Design review: a nanobody against a Rhodococcus DUF3263 protein

A helical histidine, ringed by the binder's aromatic side chains, marks the site on this DUF3263 domain-containing protein from an unclassified Rhodococcus. Nothing here has been made or tested: structures and outcomes alike are computed.

Target sequence: MRTTPHSRETFDLVNFAAKWHPYGGASAEEIMVTFGLTPELYELRLGHALDFYRSEQLHLSQELHRNMRSFCWKRVERRERGCTRTATP

Starting nanobody, numbered sequentially along the chain: QVQLQESGGGLVQPGGSLRLSCAASGSISSLDSVGWYRQAPGKQREPVAISGSGGTTEYAEPVKGRFTISRDNAQNKVYLQMNSLKPEDTAVYYCWLIPSSKSSESWGQGTQVTVSS

Backbone model:
Amino acid sequence: MRTTPHSRETFDLVNFAAKWHPYGGASAEEIMVTFGLTPELYELRLGHALDFYRSEQLHLSQELHRNMRSFCWKRVERRERGCTRTATP
Amino acid sequence: QVQLQESGGGLVQPGGSLRLSCAASGSISSLDSVGWYRQAPGKQREPVAISGSGGTTEYAEPVKGRFTISRDNAQNKVYLQMNSLKPEDTAVYYCWLIPSSKSSESWGQGTQVTVSS
């Protein structure tokens, strides 16, 4: 199967996230050392990757995929609510 | 404070074409990732196309070969060229983007695309 550059980066992010998922997710330090990303950008890229591909394509069980997706987007939502300058919902 | 405004939706016959545009305003110096999602009536929002930070692109299987994502970094615009449209492409289309300098993403309000005889 041919892998595009975007797909390769995506699979690396997902594999890394799966590795750390049992421990409550990877730390900011581990994310930075591995990918050179802030936790915020990492979670946004990861969330879109988990939305974009099926469990079979990511080599994840359907349960793990669903749990990782939910965990990722909940952290993104919580962070965005906490970061607004002038208003909260 | 990045704000997105979509345009270019409308009613088109099967086999037709539309070009969606997404204009970003606010303080943006560069873009990390941009993409399009769509949501058909009674269905969950689904991804359509993504353009990554390195300029690579990926498309959902139902639209491969028919849709093309592109961006104009000078004007902070994102486009979705939609060719060979089918009734199943009927949905509200949303753009999203992540500025390189931000820790959050922005979403547009959506533009309706209707493909019907």
């Amino acid at each position: 199967m041919r892998t595009t550059p975007h797909s390769r980066e995506t699979f690396d992010l997902v594999n890394f996230a799966a590795k750390w998922h049992p421990y409550g997710g990877a730390s900011a330090e581990e994310i930075m050392v591995t990918f050179g990303l802030t936790p915020e950008l990492y979670e946004l890229r990861l969330g879109h990757a988990l939305d974009f591909y099926r469990s079979e394509q990511l080599h994840l069980s359907q349960e793990l995929h669903r749990n990782m997706r939910s965990f990722c987007w909940k952290r993104v939502e919580r962070r965005e609510r906490g970061c607004t300058r002038t208003a909260t919902p | 404070q990045v704000q997105l405004q979509e345009s270019g939706g409308g009613l088109v016959q099967p086999g037709g074409s539309l070009r969606l545009s997404c204009a970003a305003s606010g303080s943006i110096s560069s873009l990390d990732s941009v993409g399009w999602y769509r949501q058909a009536p009674g269905k969950q929002r689904e991804p359509v196309a993504i353009s990554g930070s390195g300029g690579t692109t990926e498309y959902a299987e139902p639209v491969k070969g028919r849709f093309t994502i592109s961006r104009d970094n000078a004007q902070n615009k994102v486009y979705l060229q939609m060719n060979s449209l089918k009734p199943e492409d009927t949905a509200v289309y949303y753009c999203w983007l992540i500025p390189s300098s931000k820790s959050s993403e922005s979403w547009g309000q959506g533009t309706q695309v209707t493909v019907s005889s």

At the start, binder Y37, W96 and W107 surround target H48, while binder P47 and I50 rest on target F52. Each step modifies the incumbent, the best design so far.

Step 1 is V34->A + G54->S + Y59->R. Of the old residues, only Y59 reaches the target, grazing its F52. The variant is predicted to bind more strongly and becomes the incumbent. The replacements add no contacts themselves, but binder S53 gains a hydrogen bond to target E9, suggesting that CDR2 settles more favorably.

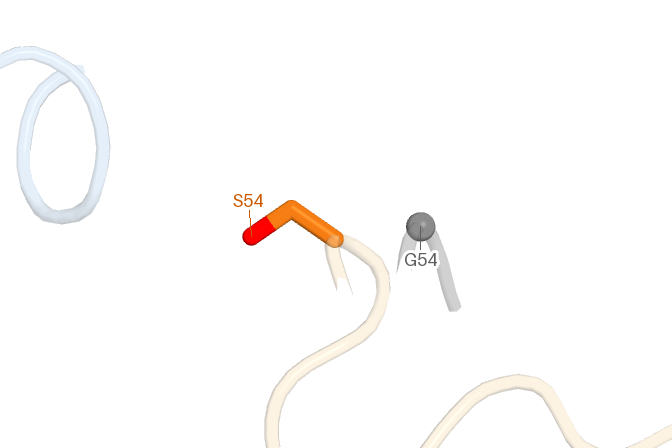
G54->S, with the old side chain gray and the new one orange; target residues, otherwise blue, are too distant to appear. Throughout, dashed lines are the polar contacts of just the one model drawn; the text counts only contacts that most of the models share.

Step 2, D32->G + E105->V, replaces an aspartate salt-bridged to target R45 and a glutamate that lies against target L44 and hydrogen-bonds to H48. Predicted affinity falls far below the incumbent's. No reliable pose emerges, plausibly because neither new side chain can supply those polar links.

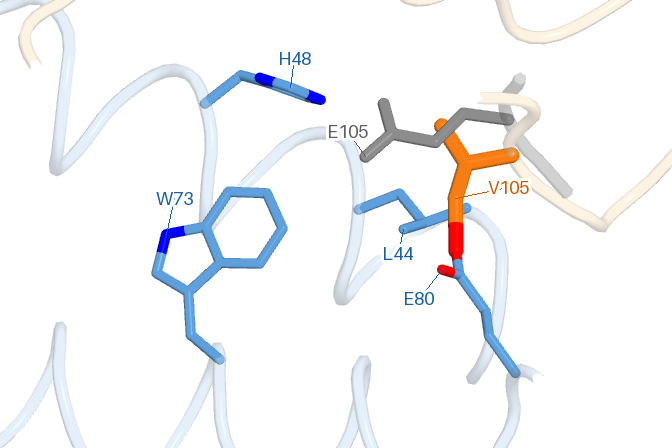
E105->V beside target L44, H48, W73 and E80.

Step 3 is A34->V + S53->L + S104->G. A34 has no steady contact, S53 hydrogen-bonds to target E9, and S104 skims target L44. Per the model, the combination sharply lowers affinity. The binder's placement becomes uncertain. Leucine's inability to hydrogen-bond is one suspect, and extra CDR3 flexibility from glycine is another.

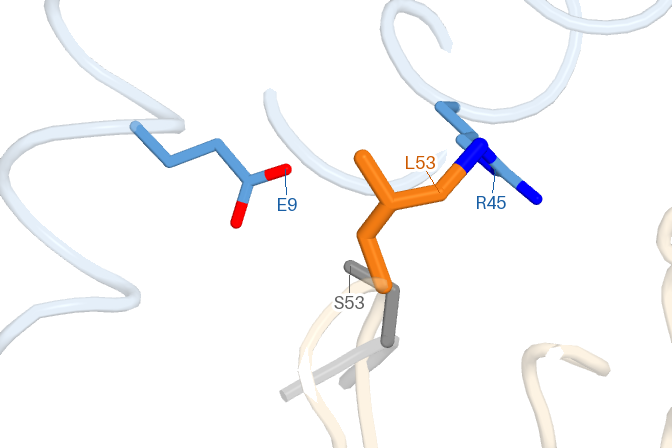
S53->L near target E9 and R45.

Step 4, R59->Y + E105->S, changes the arginine grazing target F52 and the glutamate on target L44 and H48. Carrying both, the binder is expected to bind much worse. The pose shifts: S105 keeps target L44 but trades the H48 bond for a backbone hydrogen bond with E80, and contacts with target L41 and T38 disappear. Serine may be too short to hold CDR3 in place.

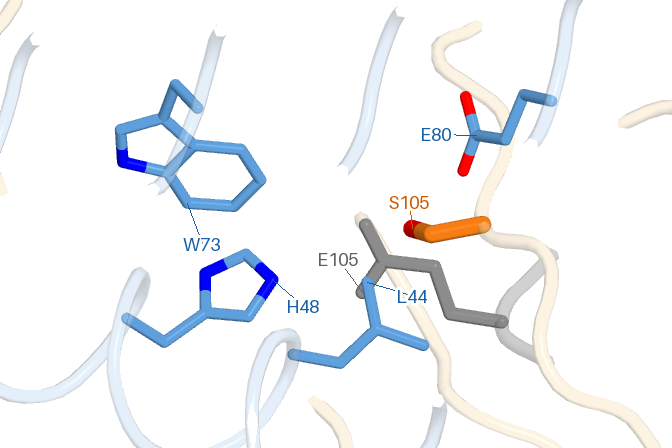
E105->S among target L44, H48, W73 and E80.

Step 5 is S103->R + E105->D. S103 hydrogen-bonds to target T38 and touches E40, while E105 meets target L44 and H48. This variant is modelled as binding far less strongly. The bonds to target T38 and H48 vanish, as does the one from binder S53 to target E9. The shorter D105 sits near target E80, where like charges presumably repel.

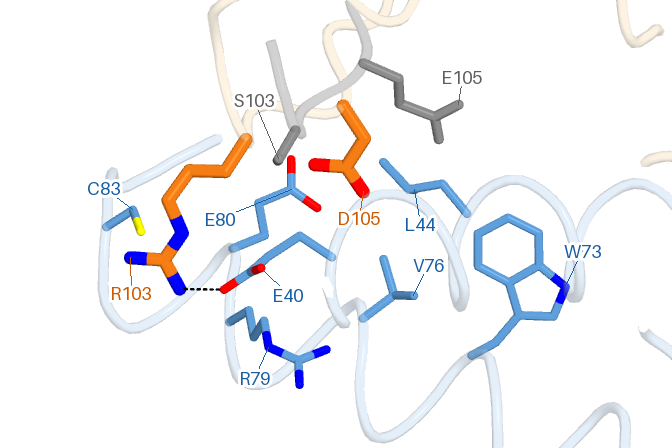
S103->R + E105->D with target E40, L44, W73 and E80.

Step 6, I98->W + S103->K, alters the isoleucine against target L41 and L44 and the serine at target T38 and E40. Computed affinity drops steeply, and the model cannot settle on a complex. Tryptophan may crowd the leucines, and lysine is probably too long to copy serine's hydrogen bond.

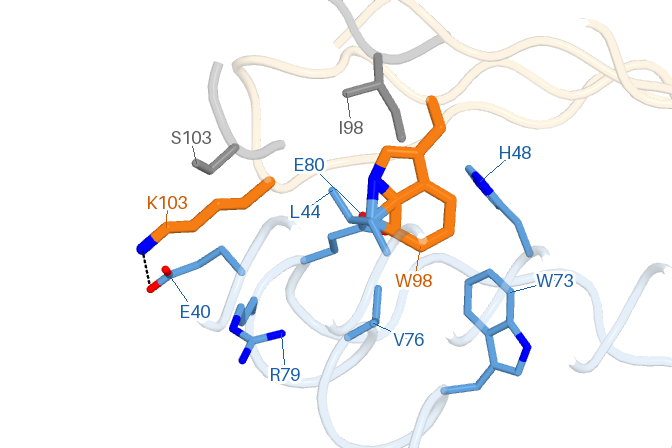
I98->W + S103->K with target E40, L44, H48 and W73.

Step 7 is T56->Q + S104->F, where T56 rests on target H6 and S104 brushes target L44. Per the model, affinity is about unchanged, so the incumbent stays. Both new residues repeat the old contacts, suggesting room for larger side chains. A new contact between binder R45 and target P89 brings no evident benefit.

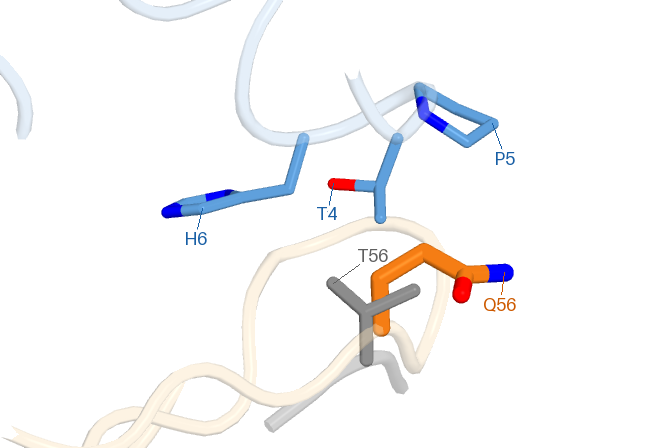
T56->Q beside target T4, P5 and H6.

Step 8 is W96->I + I98->V + S104->R. W96 lies against target H48, I98 against target L41 and L44, and S104 just reaches that same L44. With these replacements, the binder is predicted to bind much worse. It has no dependable pose, perhaps because shrinking two hydrophobic side chains leaves the target helix poorly covered.

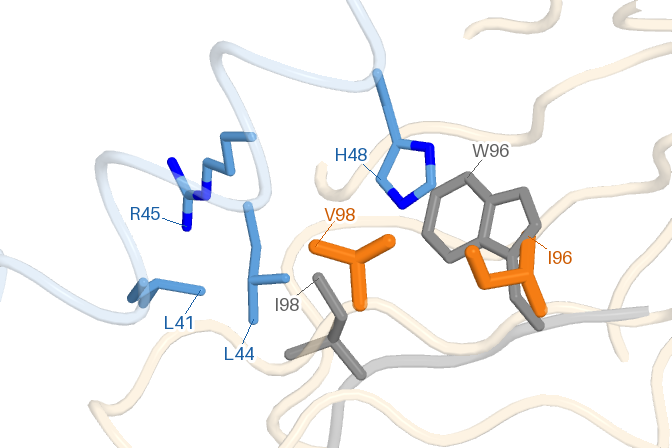
W96->I + I98->V, laid onto the earlier design's pose, with target L41, L44, R45 and H48.

Step 9, G52->L + E105->Q, changes a glycine without steady contacts and the glutamate on target L44 and H48. The variant is expected to bind more strongly and takes over as incumbent. L52 lightly touches target S7, E9 and T10, while binder T56 leaves target H6. Q105 retains glutamate's contacts and adds target W73. Glutamine offers the same reach without a negative charge near target E80, a plausible advantage, though L52 may share the credit.

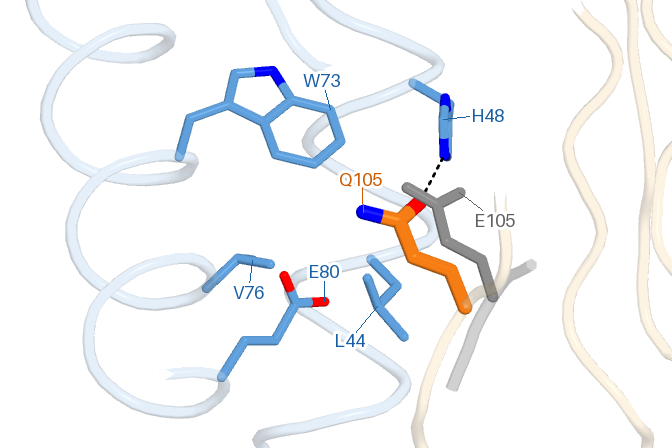
E105->Q among target L44, H48, W73, V76 and E80.

Step 10 is I50->Y + S103->T, with I50 on target F52 and S103 at target T38 and E40. Modelled affinity decreases relative to the incumbent. Y50 keeps target F52 and hydrogen-bonds to T10, but T103 loses target T38, and binder S53 loses its bond to target R45. Those losses may outweigh the gain.

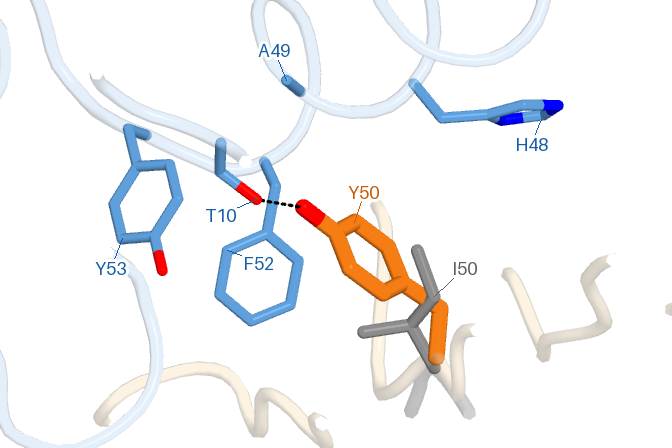
I50->Y with target T10, H48, F52 and Y53.

Step 11, D32->E + I98->K, involves the salt bridge to target R45 and the packing against target L44. Per the model, the pair greatly lowers affinity, leaving no trustworthy pose. The longer acid may misalign the bridge, and lysine brings a charge to a hydrophobic patch.

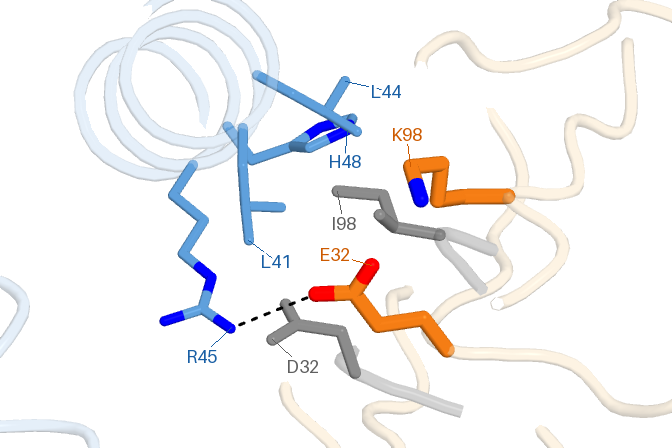
D32->E + I98->K near target L41, L44, R45 and H48.

Step 12 is E58->A + W96->S. E58 lies against target F52 and Y53 and hydrogen-bonds to Y53 and the S7 backbone, while W96 covers target H48. Carrying both replacements, the binder is expected to bind far worse. Its position is unresolved, possibly because such small side chains leave gaps beside the target's rings.

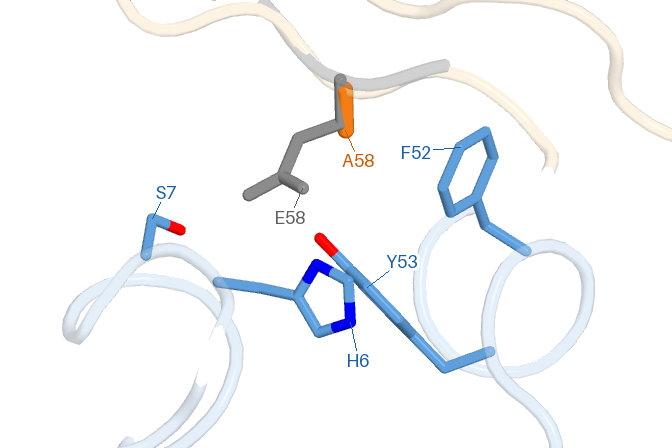
E58->A, laid onto the earlier design's pose, with target H6, S7, F52 and Y53.

Step 13, R59->S + S104->P, replaces residues that only graze target F52 and L44, respectively. The variant is predicted to bind less strongly. S59 still skims target F52, P104 has no steady contact, and binder S103 lets go of target T38 and E40. Proline may distort CDR3 enough to offset new packing elsewhere on target H48 and F52.

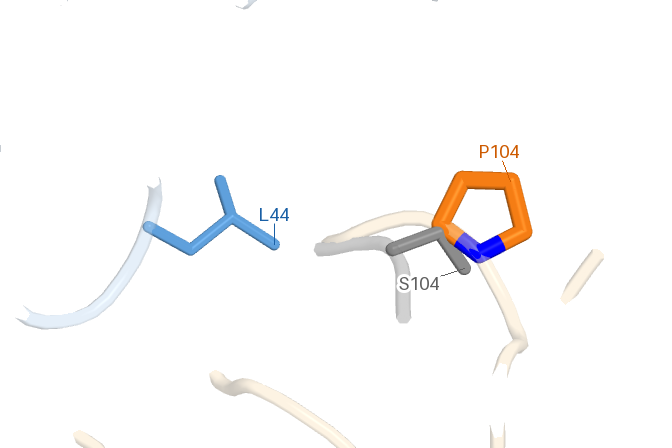
S104->P near target L44.

Step 14 is L52->Y + R59->Y. L52 brushes target S7, E9 and T10, and R59 brushes target F52. Predicted affinity is greatly reduced. Y52 leans on target H6, Y59 remains marginal, and binder S53 loses its bond to target R45. The ring at 52 may displace CDR2, although the other variant restoring Y59 also fares badly.

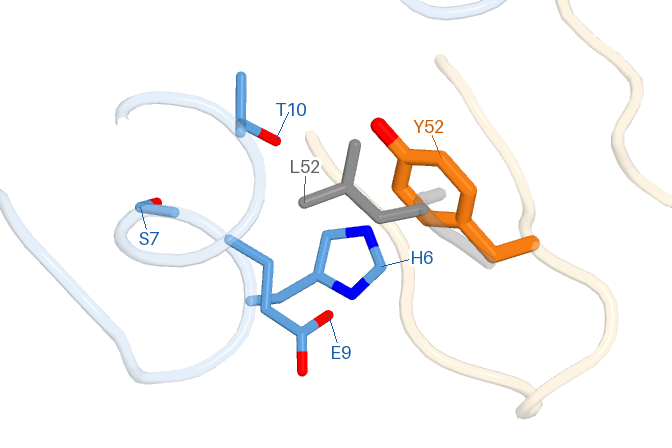
L52->Y beside target H6, S7, E9 and T10.

Step 15 is E58->L alone, replacing the glutamate that packs against target F52 and Y53 and hydrogen-bonds to S7 and Y53. Per the model, it probably boosts affinity, and it is carried forward. L58 gives up the hydrogen bonds but keeps the packing. Binder L52 now rests on target T10, and binder S53 and S54 gain backbone hydrogen bonds with target E9. This aromatic patch seems to prefer a hydrophobic partner large enough to cover it.

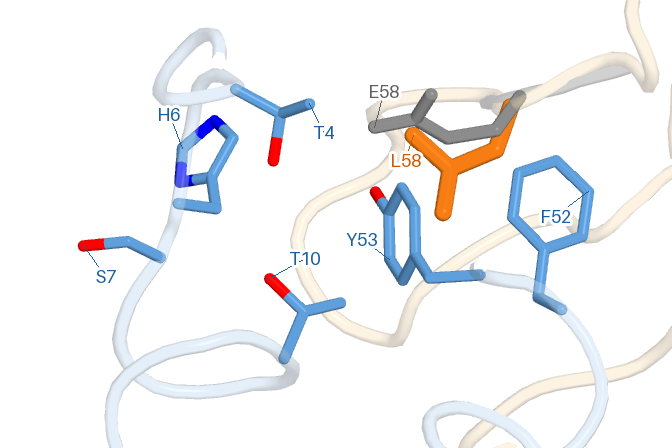
E58->L with target S7, T10, F52 and Y53.

Step 16 is L52->F + S53->T. L52 sits against target E9 and T10, and S53 hydrogen-bonds to target E9 and R45. With this pair, the binder is predicted to bind worse. Its F52 adds target H6, but T53 merely grazes target R45, and the backbone bonds to E9 disappear. Extra bulk at either position may pry the loop away.

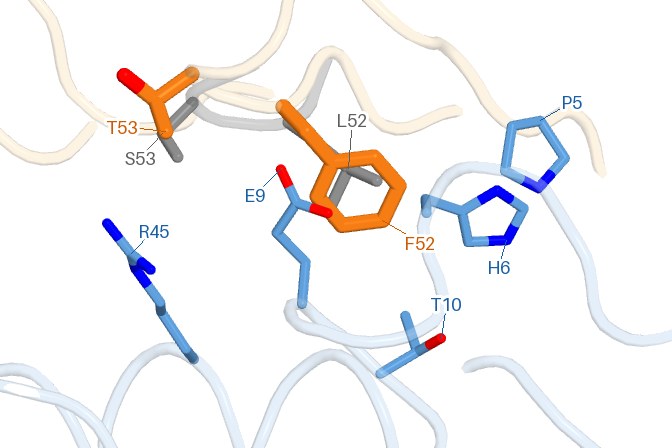
L52->F + S53->T with target H6, E9, T10 and R45.

Step 17 is S54->A + P99->N. S54 bonds to target E9 through both side chain and backbone, while P99 has no steady contact. The variant is predicted to bind more strongly and becomes the incumbent. A54 keeps the backbone bond, and N99 stays off the target. Binder Q105 gains a hydrogen bond to target E80, and binder S103 takes over from I98 on target L41. Removing proline may let CDR3 adjust, but the contacts do not establish which replacement helps.

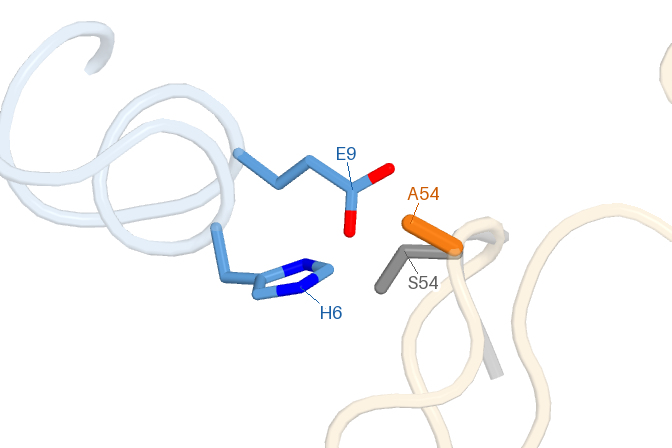
S54->A near target H6 and E9.

The best design overall carries V34->A + G52->L + G54->A + E58->L + Y59->R + P99->N + E105->Q. Its interface is modelled with confidence, and it is predicted to bind far better than the start.

Final sequence: QVQLQESGGGLVQPGGSLRLSCAASGSISSLDSAGWYRQAPGKQREPVAISLSAGTTLRAEPVKGRFTISRDNAQNKVYLQMNSLKPEDTAVYYCWLINSSKSSQSWGQGTQVTVSS

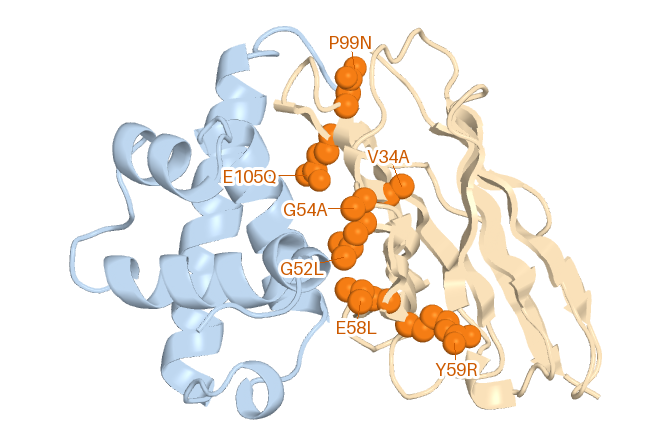
The whole final complex, with the target pale blue, the binder pale orange and side chains that differ from the start as orange spheres.

The predictions favor aromatic binder residues Y37, W96 and W107 around target H48, with hydrophobic P47, I50 and L58 on target F52. Only L58 is supported by an isolated replacement, and positions 37, 47 and 107 are never varied. In CDR2, they favor leucine at 52, serine at 53 and a small residue at 54, holding the loop against target E9. Binder R59 appears worth keeping, although its contacts do not explain why.

Elsewhere, the favored binder offers D32 to target R45, a medium hydrophobic side chain at 98 to target L44, serine at 103 to target T38, and a long, neutral hydrogen-bonding side chain at 105 to target H48 and E80. On the evidence of combined replacements, the predictions disfavor rings at binder positions 50 and 52, anything larger than serine at 53 or 103, shorter side chains at 96 or 105, great bulk or charge at 98, proline at 104, and giving up aspartate at 32.